# Designing a nanobody against a DUF211 protein

A leucine offers its hydrocarbon side chain from a strand of an otherwise largely polar site. It belongs to our target, a DUF211 domain-containing protein from Halobacteria, of which this sequence may be one domain.

Target sequence: MAPIRRLVLDVLKPHSPSTVEFAREVAASTGVAGVNTTLLETDREVQNLRIIAEGEDIDVDEVERRIGDLGGTVHSIDEVVAGERLVEYRDQPQDWSPS

Starting nanobody: QVQLVESGGGLVQAGGSLRLSCAASGRTSSIKMTAWFRQAPGKEREFVAAVSVDGSINYADSVKGRFTISRDNAKNTVFLQMNSLKPEDTAVYYCAAGRADLRGRRPRFYNYWGQGTQVTVSS

Predicted structure:
């Protein structure tokens, strides 16, 4: 069973609790060694975050549960890295089309 | 995996009324918010009205008092009653649905989109 090593989430949250609180809560999840949280877009009632979590065996269900407990919603899962080696996304031509 | 289909658009005189419908199919239990957006030629898609599963409603200031959004849960259908229509209401109207129960007004906050229905208001 391959461990989950990196998780990139697009999250929608209310303005409270803060981005700091979301970062701390996700970082507290089992298997998470570190978190980067970036505010991408906001309006009067909604903030859109990118949350990057890295670790040796991330408990994805716990990460999602903790986000939900703070009133957040995972809008999409944009990247997942699984396995013993953390494989980085490599440069591709900007005109690349996967279709 | 939700499909949205708009209907009810058309040509109407200024001061007239139209009723738009948005029928949802697929995994509709995942929908927490349904909204109408509109886009006039050469302009960005703008928020019109939204209704959440708990019944909360909000409207853009430009349509408040003239448009009414409502939901028929039994048929998975959301309506937009448009009264006192003006030429500036002319646009393609899009139905959108989101999985977040948040009152976001930006298109990016919505997961699913319909194809749009044209509303044209003649002066």
């Amino acid at each position: 069973m391959a461990p989950i090593r990196r998780l990139v989430l697009d999250v929608l949250k209310p303005h409270s609790p803060s981005t700091v609180e979301f970062a701390r809560e996700v970082a507290a999840s089992t298997g998470v060694a570190g978190v980067n949280t970036t505010l991408l877009e906001t309006d009067r009632e909604v903030q859109n975050l990118r949350i990057i979590a890295e670790g040796e065996d991330i408990d994805v269900d716990e990460v999602e549960r903790r986000i939900g407990d703070l009133g957040g919603t995972v809008h999409s899962i944009d990247e997942v890295v699984a396995g013993e080696r953390l494989v980085e996304y490599r440069d591709q031509p900007q005109d690349w089309s996967p279709s | 995996q939700v499909q949205l289909v708009e209907s009810g658009g058309g040509l109407v005189q200024a001061g007239g009324s139209l009723r738009l419908s948005c029928a949802a199919s697929g995994r509709t239990s995942s929908i927490k918010m349904t909204a109408w957006f509109r886009q006039a030629p050469g302009k960005e898609r703008e928020f019109v009205a939204a209704v959440s599963v708990d019944g909360s409603i909000n409207y853009a200031d430009s349509v408040k008092g003239r448009f009414t959004i409502s939901r028929d849960n039994a048929k998975n259908t959301v309506f937009l009653q448009m009264n006192s229509l003006k030429p500036e209401d002319t646009a393609v109207y899009y139905c959108a649905a989101g999985r977040a129960d948040l009152r976001g007004r930006r298109p990016r906050f919505y997961n699913y989109w319909g194809q749009g229905t044209q509303v044209t208001v003649s002066s």

All structures here are computed, and every binding outcome is a prediction drawn from them, not a measurement. Numbering runs sequentially along each chain, with no antibody scheme. Each trial makes substitutions in the incumbent, the best nanobody so far, and is compared with it.

## CDR3 across the site

The nanobody starts out gripping with its third binding loop, CDR3. Its Ala100, Leu102 and Phe109 gather around that target leucine, Leu12, while its Arg106 and Arg108 meet acidic side chains.

Trial 1. Judge the variant with p.Ser30Ile in CDR1 and p.Arg103Val and p.Arg105Thr in CDR3: does predicted binding drop?

Result: No, it climbs, and this becomes the incumbent. Position 30 stays out of steady contact, and Val103 rests against target Glu45 as the arginine did. Thr105 keeps a backbone hydrogen bond to target Asp43 and adds packing and a further hydrogen bond there. Nanobody Arg108 and Phe109 also settle against target Glu41. A short hydroxyl side chain plausibly suits the aspartate, but the credit is shared.

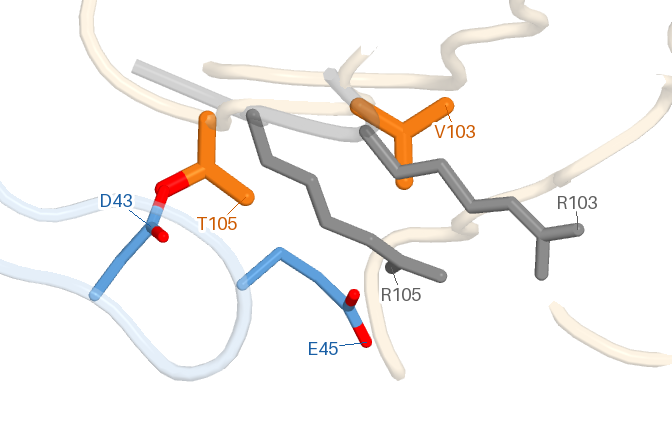
The p.Arg103Val and p.Arg105Thr substitutions beside Asp43 and Glu45, with old side chains gray, new ones orange and target residues blue. Each close-up shows one of several predicted models, with close polar atoms joined by dashes; the text follows the consensus of the predictions, so the two can differ.

Trial 2. Do p.Arg99Leu, p.Ala100His and p.Leu102Tyr, all in CDR3, confer improved recognition of the target?

Result: No, predicted recognition worsens, and the model cannot place the variant reliably. In the incumbent, Arg99 hydrogen-bonds to the target backbone at Val74 and His75, which a leucine side chain cannot do. Ala100 sits against target Leu12 and Thr73, and Leu102 against Leu12, Lys13, Pro14 and Val46. Rings may crowd these spots.

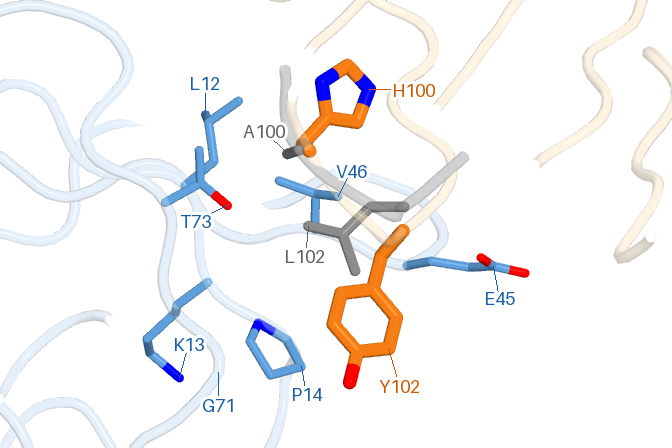
The p.Leu102Tyr and p.Ala100His substitutions near target Leu12, Pro14, Val46 and Thr73.

## Position 109 and its CDR3 neighbours

Trial 3. Do p.Arg99Leu, p.Leu102Asp and p.Phe109Gln hurt binding?

Result: Yes, they hurt predicted binding badly, leaving no trustworthy pose. Nanobody Phe109 normally covers target Leu12, Glu41, Val46 and Asn48. Making both it and Leu102 polar probably spoils the hydrophobic contact with Leu12 and Val46, while the hydrogen-bonding side chain at 99 disappears too.

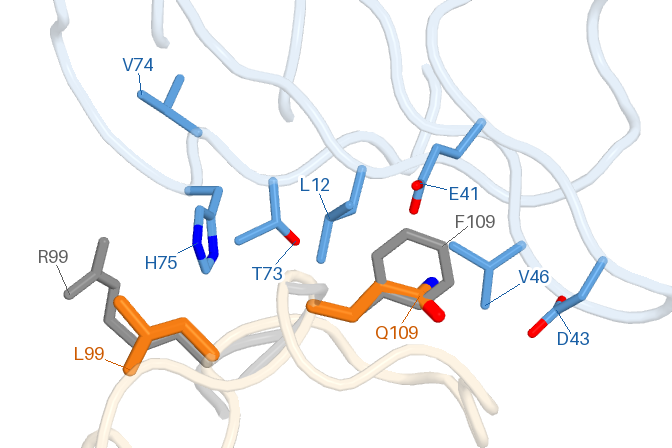
The p.Arg99Leu and p.Phe109Gln substitutions, laid onto the incumbent's pose near target Leu12, Val46, Val74 and His75.

Trial 4. Does the variant with p.Val103Leu and p.Phe109Ile bind less or more avidly than the incumbent?

Result: Far less avidly, by prediction, and its placement is uncertain. Both positions remain hydrophobic, so greasiness alone seems insufficient. Isoleucine may lack the flat breadth to span target Leu12, Glu41, Val46 and Asn48, though the longer side chain at 103, by target Glu45, could also contribute.

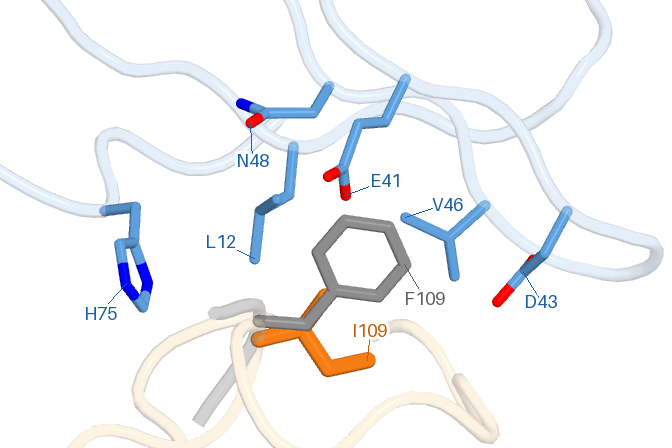
The p.Phe109Ile substitution among target Leu12, Glu41, Val46 and Asn48.

Trial 5. Might the p.Phe109Trp variant be expected to bind more poorly?

Result: No; it should bind far better, and it becomes the incumbent. Trp109 keeps the phenylalanine's partners, reaches target Thr42 and Asp43, and hydrogen-bonds to Asn48. Its larger ring, with an NH donor, appears well matched to a patch that is partly hydrophobic and partly polar. This lone substitution wins even though nanobody Asn111 loses its hydrogen bonds to target His75 and Arg108 its packing against Glu41.

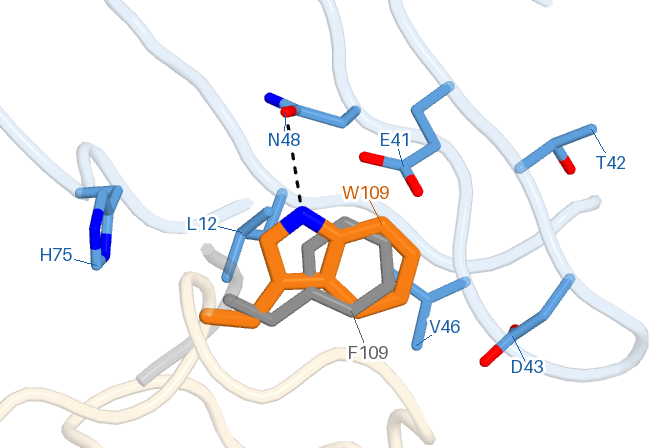
The p.Phe109Trp substitution among target Leu12, Glu41, Thr42, Asp43, Val46 and Asn48.

Trial 6. Judge the variant with p.Asn58His in CDR2, plus p.Arg99Ser and p.Trp109Arg: does predicted binding drop?

Result: Yes, it drops steeply, and no dependable complex emerges. The incumbent's Asn58 hydrogen-bonds to target Arg44, and its Arg99 to the His75 backbone, which serine may be too short to reach. Arginine at 109 might seem to suit the nearby acids, but probably covers target Leu12 and Val46 less well than a ring.

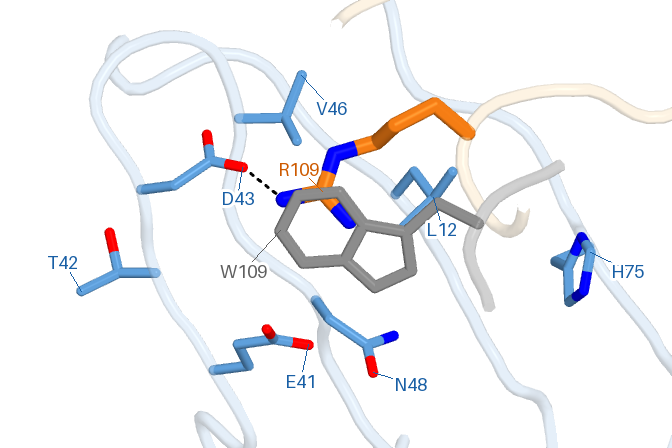
The p.Trp109Arg substitution near target Leu12, Glu41, Asp43 and Val46.

Trial 7. Do p.Ala100Phe and p.Thr105Tyr confer improved recognition?

Result: No, predicted recognition worsens sharply, with the docking left unresolved. Small side chains give way to rings, at 100 against target Leu12 and Thr73, and at 105 against Asp43. Crowding is a reasonable guess, and it would also fit the histidine at 100 in trial 2.

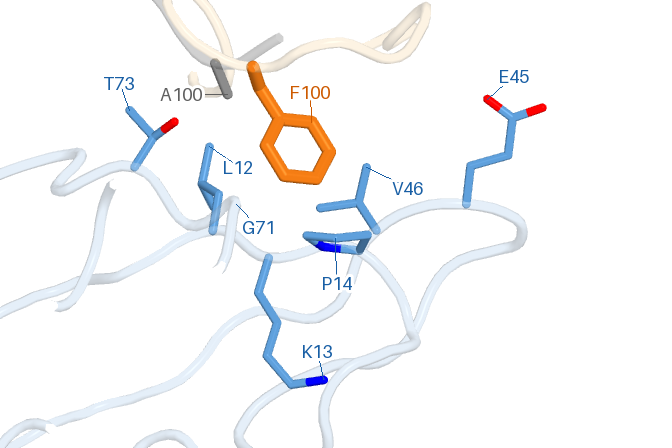
The p.Ala100Phe substitution near target Leu12 and Thr73.

## The rim and the adjoining contacts

Trial 8. Do p.Ile57Thr in CDR2 and p.Asn111Asp in CDR3 hurt binding?

Result: No, they are predicted to help, and both pass into the incumbent. Position 57 has no steady target contact in either form, and 111 only brushes target His75 before and after. The contacts do not explain the gain.

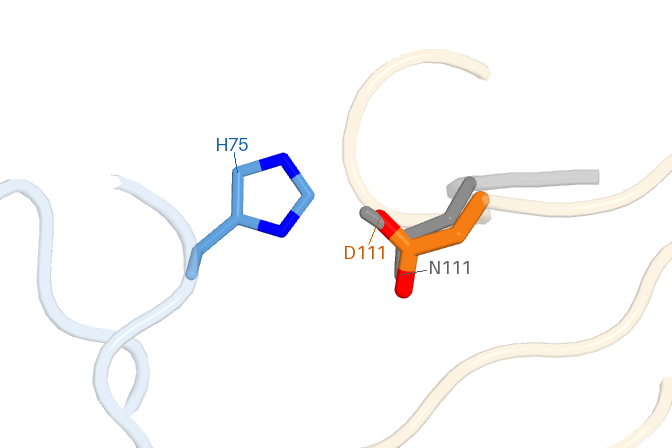
The p.Asn111Asp substitution beside target His75.

Trial 9. Does the variant with p.Met33Gly in CDR1 and p.Asp101Asn in CDR3 bind less or more avidly?

Result: More avidly in the model, making it the incumbent. Glycine gives up the methionine's faint touch on target Leu12, and Asn101 grazes target Thr73 as the aspartate did. Removing a negative charge near an acidic site might help, but no new contact accounts for the improvement.

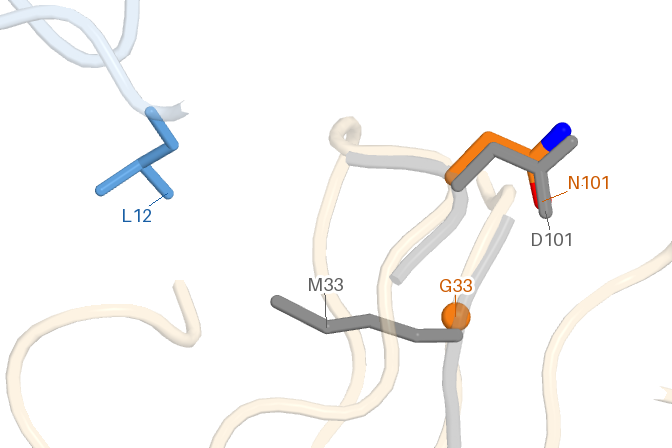
The p.Asp101Asn and p.Met33Gly substitutions, with target Leu12.

Trial 10. Might the variant with p.Asn101Asp and p.Leu102Ile be expected to bind more poorly?

Result: Yes, much poorer binding is expected. Position 101 still just skims target Thr73. Ile102, however, retains only target Val46, losing Leu12, Lys13 and Pro14, and nanobody Thr105 stops packing against Asp43. Isoleucine branches closer to the backbone than leucine and may fit this spot badly, although the restored charge at 101 could share the blame.

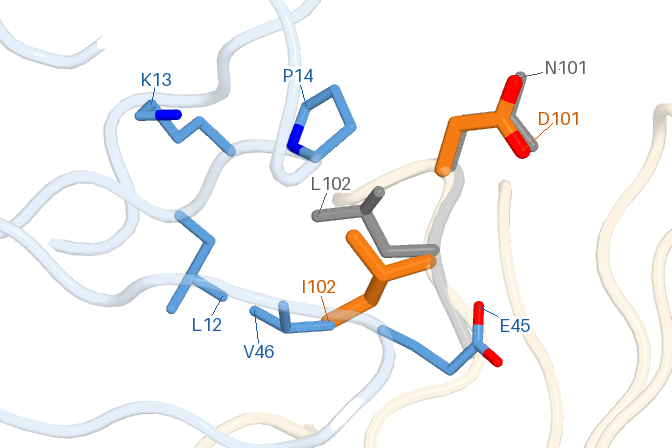
The p.Leu102Ile and p.Asn101Asp substitutions, with target Leu12, Lys13, Pro14 and Val46.

Trial 11. Judge the variant with p.Val103Arg and p.Arg106Ser in CDR3: does predicted binding drop?

Result: Yes, it drops a long way. Arg103 gains a salt bridge with target Glu45, but Ser106 forfeits the arginine's packing and salt bridge with Glu41 and hardly reaches Asp43. Hydrogen bonds from nanobody Arg99 to target Val74 and from Trp109 to Asn48 also vanish. The salt bridges do not seem interchangeable, perhaps because the one at Glu41 helps seat the loop.

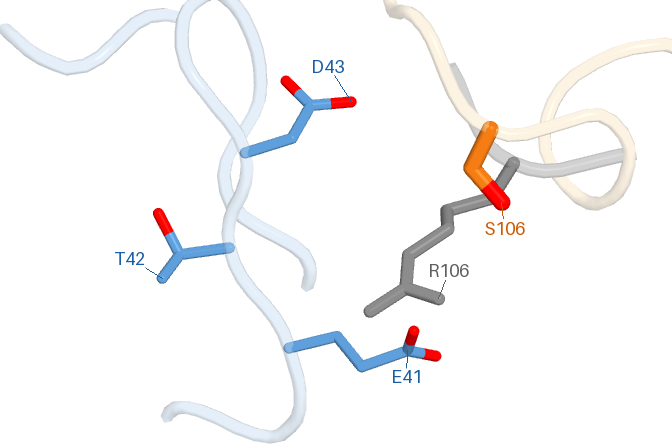
The p.Arg106Ser substitution near target Glu41, Thr42 and Asp43.

Trial 12. Does p.Asp111Asn confer improved recognition?

Result: No, predicted recognition worsens. Yet Asn111 turns a glancing contact with target His75 into a hydrogen bond, and nanobody Trp109 adds packing against Thr42. This single reversal shows that the model prefers aspartate here, in agreement with trial 8, for reasons the contacts do not reveal.

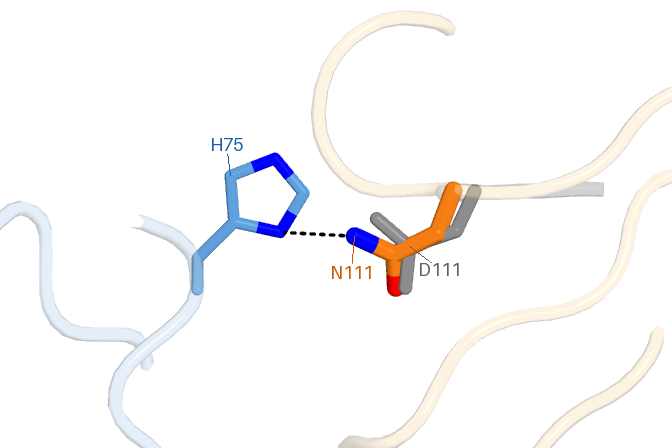
The p.Asp111Asn substitution beside target His75.

## The polar contacts of CDR3 and CDR2

Trial 13. Do p.Arg108Leu and p.Asp111Tyr in CDR3 hurt binding?

Result: Yes, the predicted harm is large, and the model finds no convincing arrangement. The incumbent's Arg108 forms salt bridges with target Asp10 and Glu41, hydrogen-bonds to Asn48, and binds His75 through its own backbone. Leucine offers neither the charge nor the side-chain donors. Tyrosine also displaces the preferred aspartate by His75, so either substitution could matter.

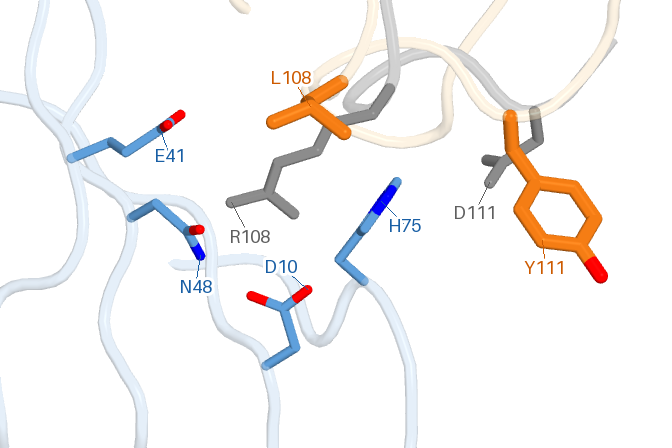
The p.Arg108Leu and p.Asp111Tyr substitutions near target Asp10, Glu41, Asn48 and His75.

Trial 14. Does the variant with p.Asn58Arg, p.Arg99Tyr and p.Leu102Ile bind less or more avidly?

Result: Much less avidly, according to the prediction. Asn58 now lies against target Glu45; arginine there adds a salt bridge with Asp43 but approaches the like-charged Arg44. Tyr99 loses the hydrogen bonds to the target's Val74 and His75 backbone, and Ile102 again keeps only Val46. That repeated loss strengthens the case for leucine without isolating it.

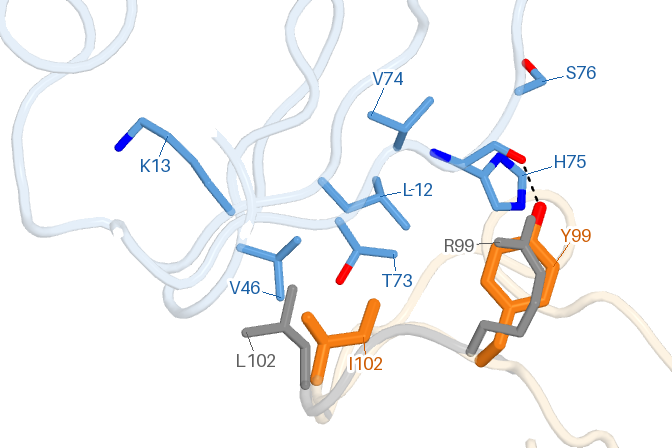
The p.Leu102Ile and p.Arg99Tyr substitutions near target Leu12, Val46, Val74 and His75.

Trial 15. Might the variant with p.Asn58Leu, p.Gly104Tyr and p.Arg108His be expected to bind more poorly?

Result: Yes, it should bind far more poorly. Leu58 trades target Glu45 for Arg44, and Tyr104 in CDR3 leans on Val46, which glycine scarcely met. His108, shorter than arginine and usually neutral, loses the salt bridges to target Asp10 and Glu41 and the hydrogen bonds to Asn48 and His75. That loss probably outweighs the additions, including a new salt bridge from nanobody Arg106 to Asp43.

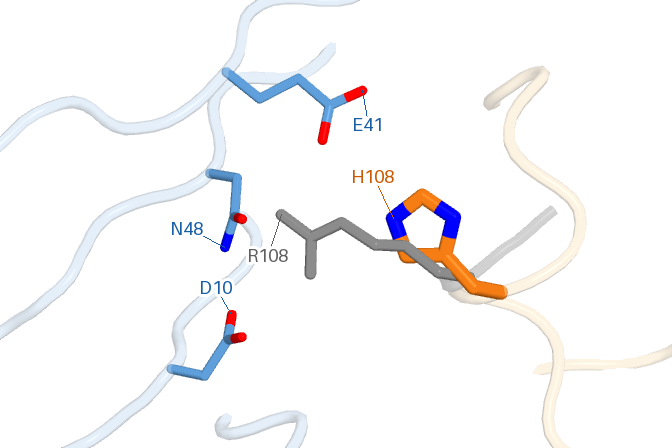
The p.Arg108His substitution near target Asp10, Glu41 and Asn48.

Trial 16. Judge the variant with p.Arg99Pro and p.Trp109Asp: does predicted binding drop?

Result: Yes, it drops heavily, with no credible pose to inspect. Proline cannot donate hydrogen bonds to the target's Val74 and His75 backbone and may bend the loop. Aspartate at 109 would uncover target Leu12 and Val46 and put a negative charge near Glu41 and Asp43.

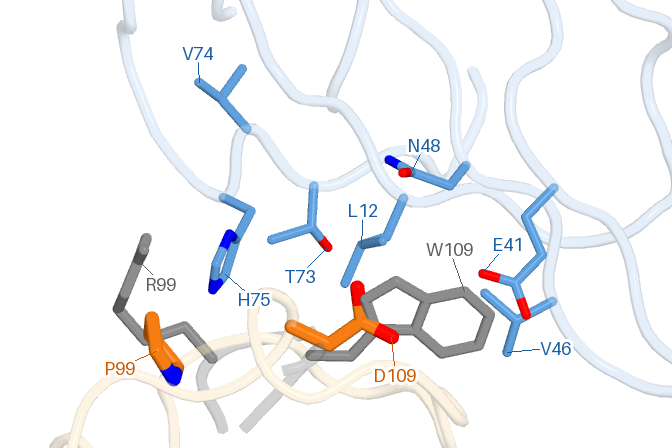
The p.Arg99Pro and p.Trp109Asp substitutions near target Leu12, Glu41, Val46, Val74 and His75.

## What the target wants

The best design comes from trial 9 and carries p.Ser30Ile, p.Met33Gly, p.Ile57Thr, p.Asp101Asn, p.Arg103Val, p.Arg105Thr, p.Phe109Trp and p.Asn111Asp. It has a confidently modelled interface and is predicted to bind far better than the starting nanobody.

Final sequence: QVQLVESGGGLVQAGGSLRLSCAASGRTSIIKGTAWFRQAPGKEREFVAAVSVDGSTNYADSVKGRFTISRDNAKNTVFLQMNSLKPEDTAVYYCAAGRANLVGTRPRWYDYWGQGTQVTVSS

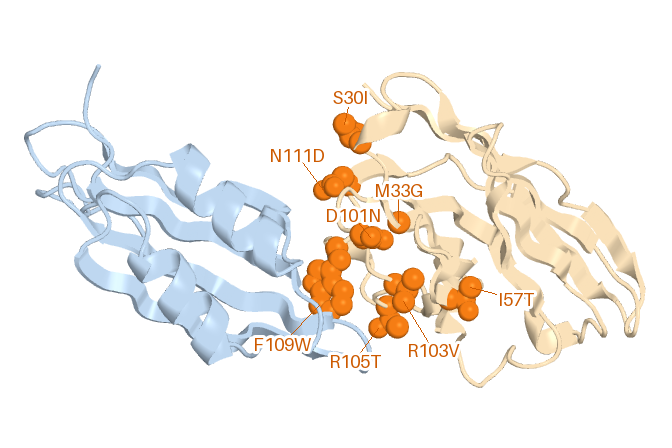
The final complex, with the target pale blue, the nanobody pale orange and side chains that differ from the start as orange spheres.

The predictions favor a hydrophobic centre over target Leu12 and Val46, formed by tryptophan at nanobody position 109 and leucine at 102, with a small alanine at 100. Around it they favor arginine at 108 for target Asp10, Glu41 and Asn48, at 106 for Glu41, and at 99 for the Val74 and His75 backbone. Threonine at 105 suits target Asp43, and aspartate beats asparagine at 111. Only the preferences at 109 and 111 rest on single substitutions; the others are inferred from combinations.

The predictions argue against rings at 100 or 105, isoleucine or polar residues at 102, non-aromatic residues at 109, and removing those arginines. An extra salt bridge or hydrogen bond is no guarantee of better predicted binding, especially when it comes at the expense of these central contacts.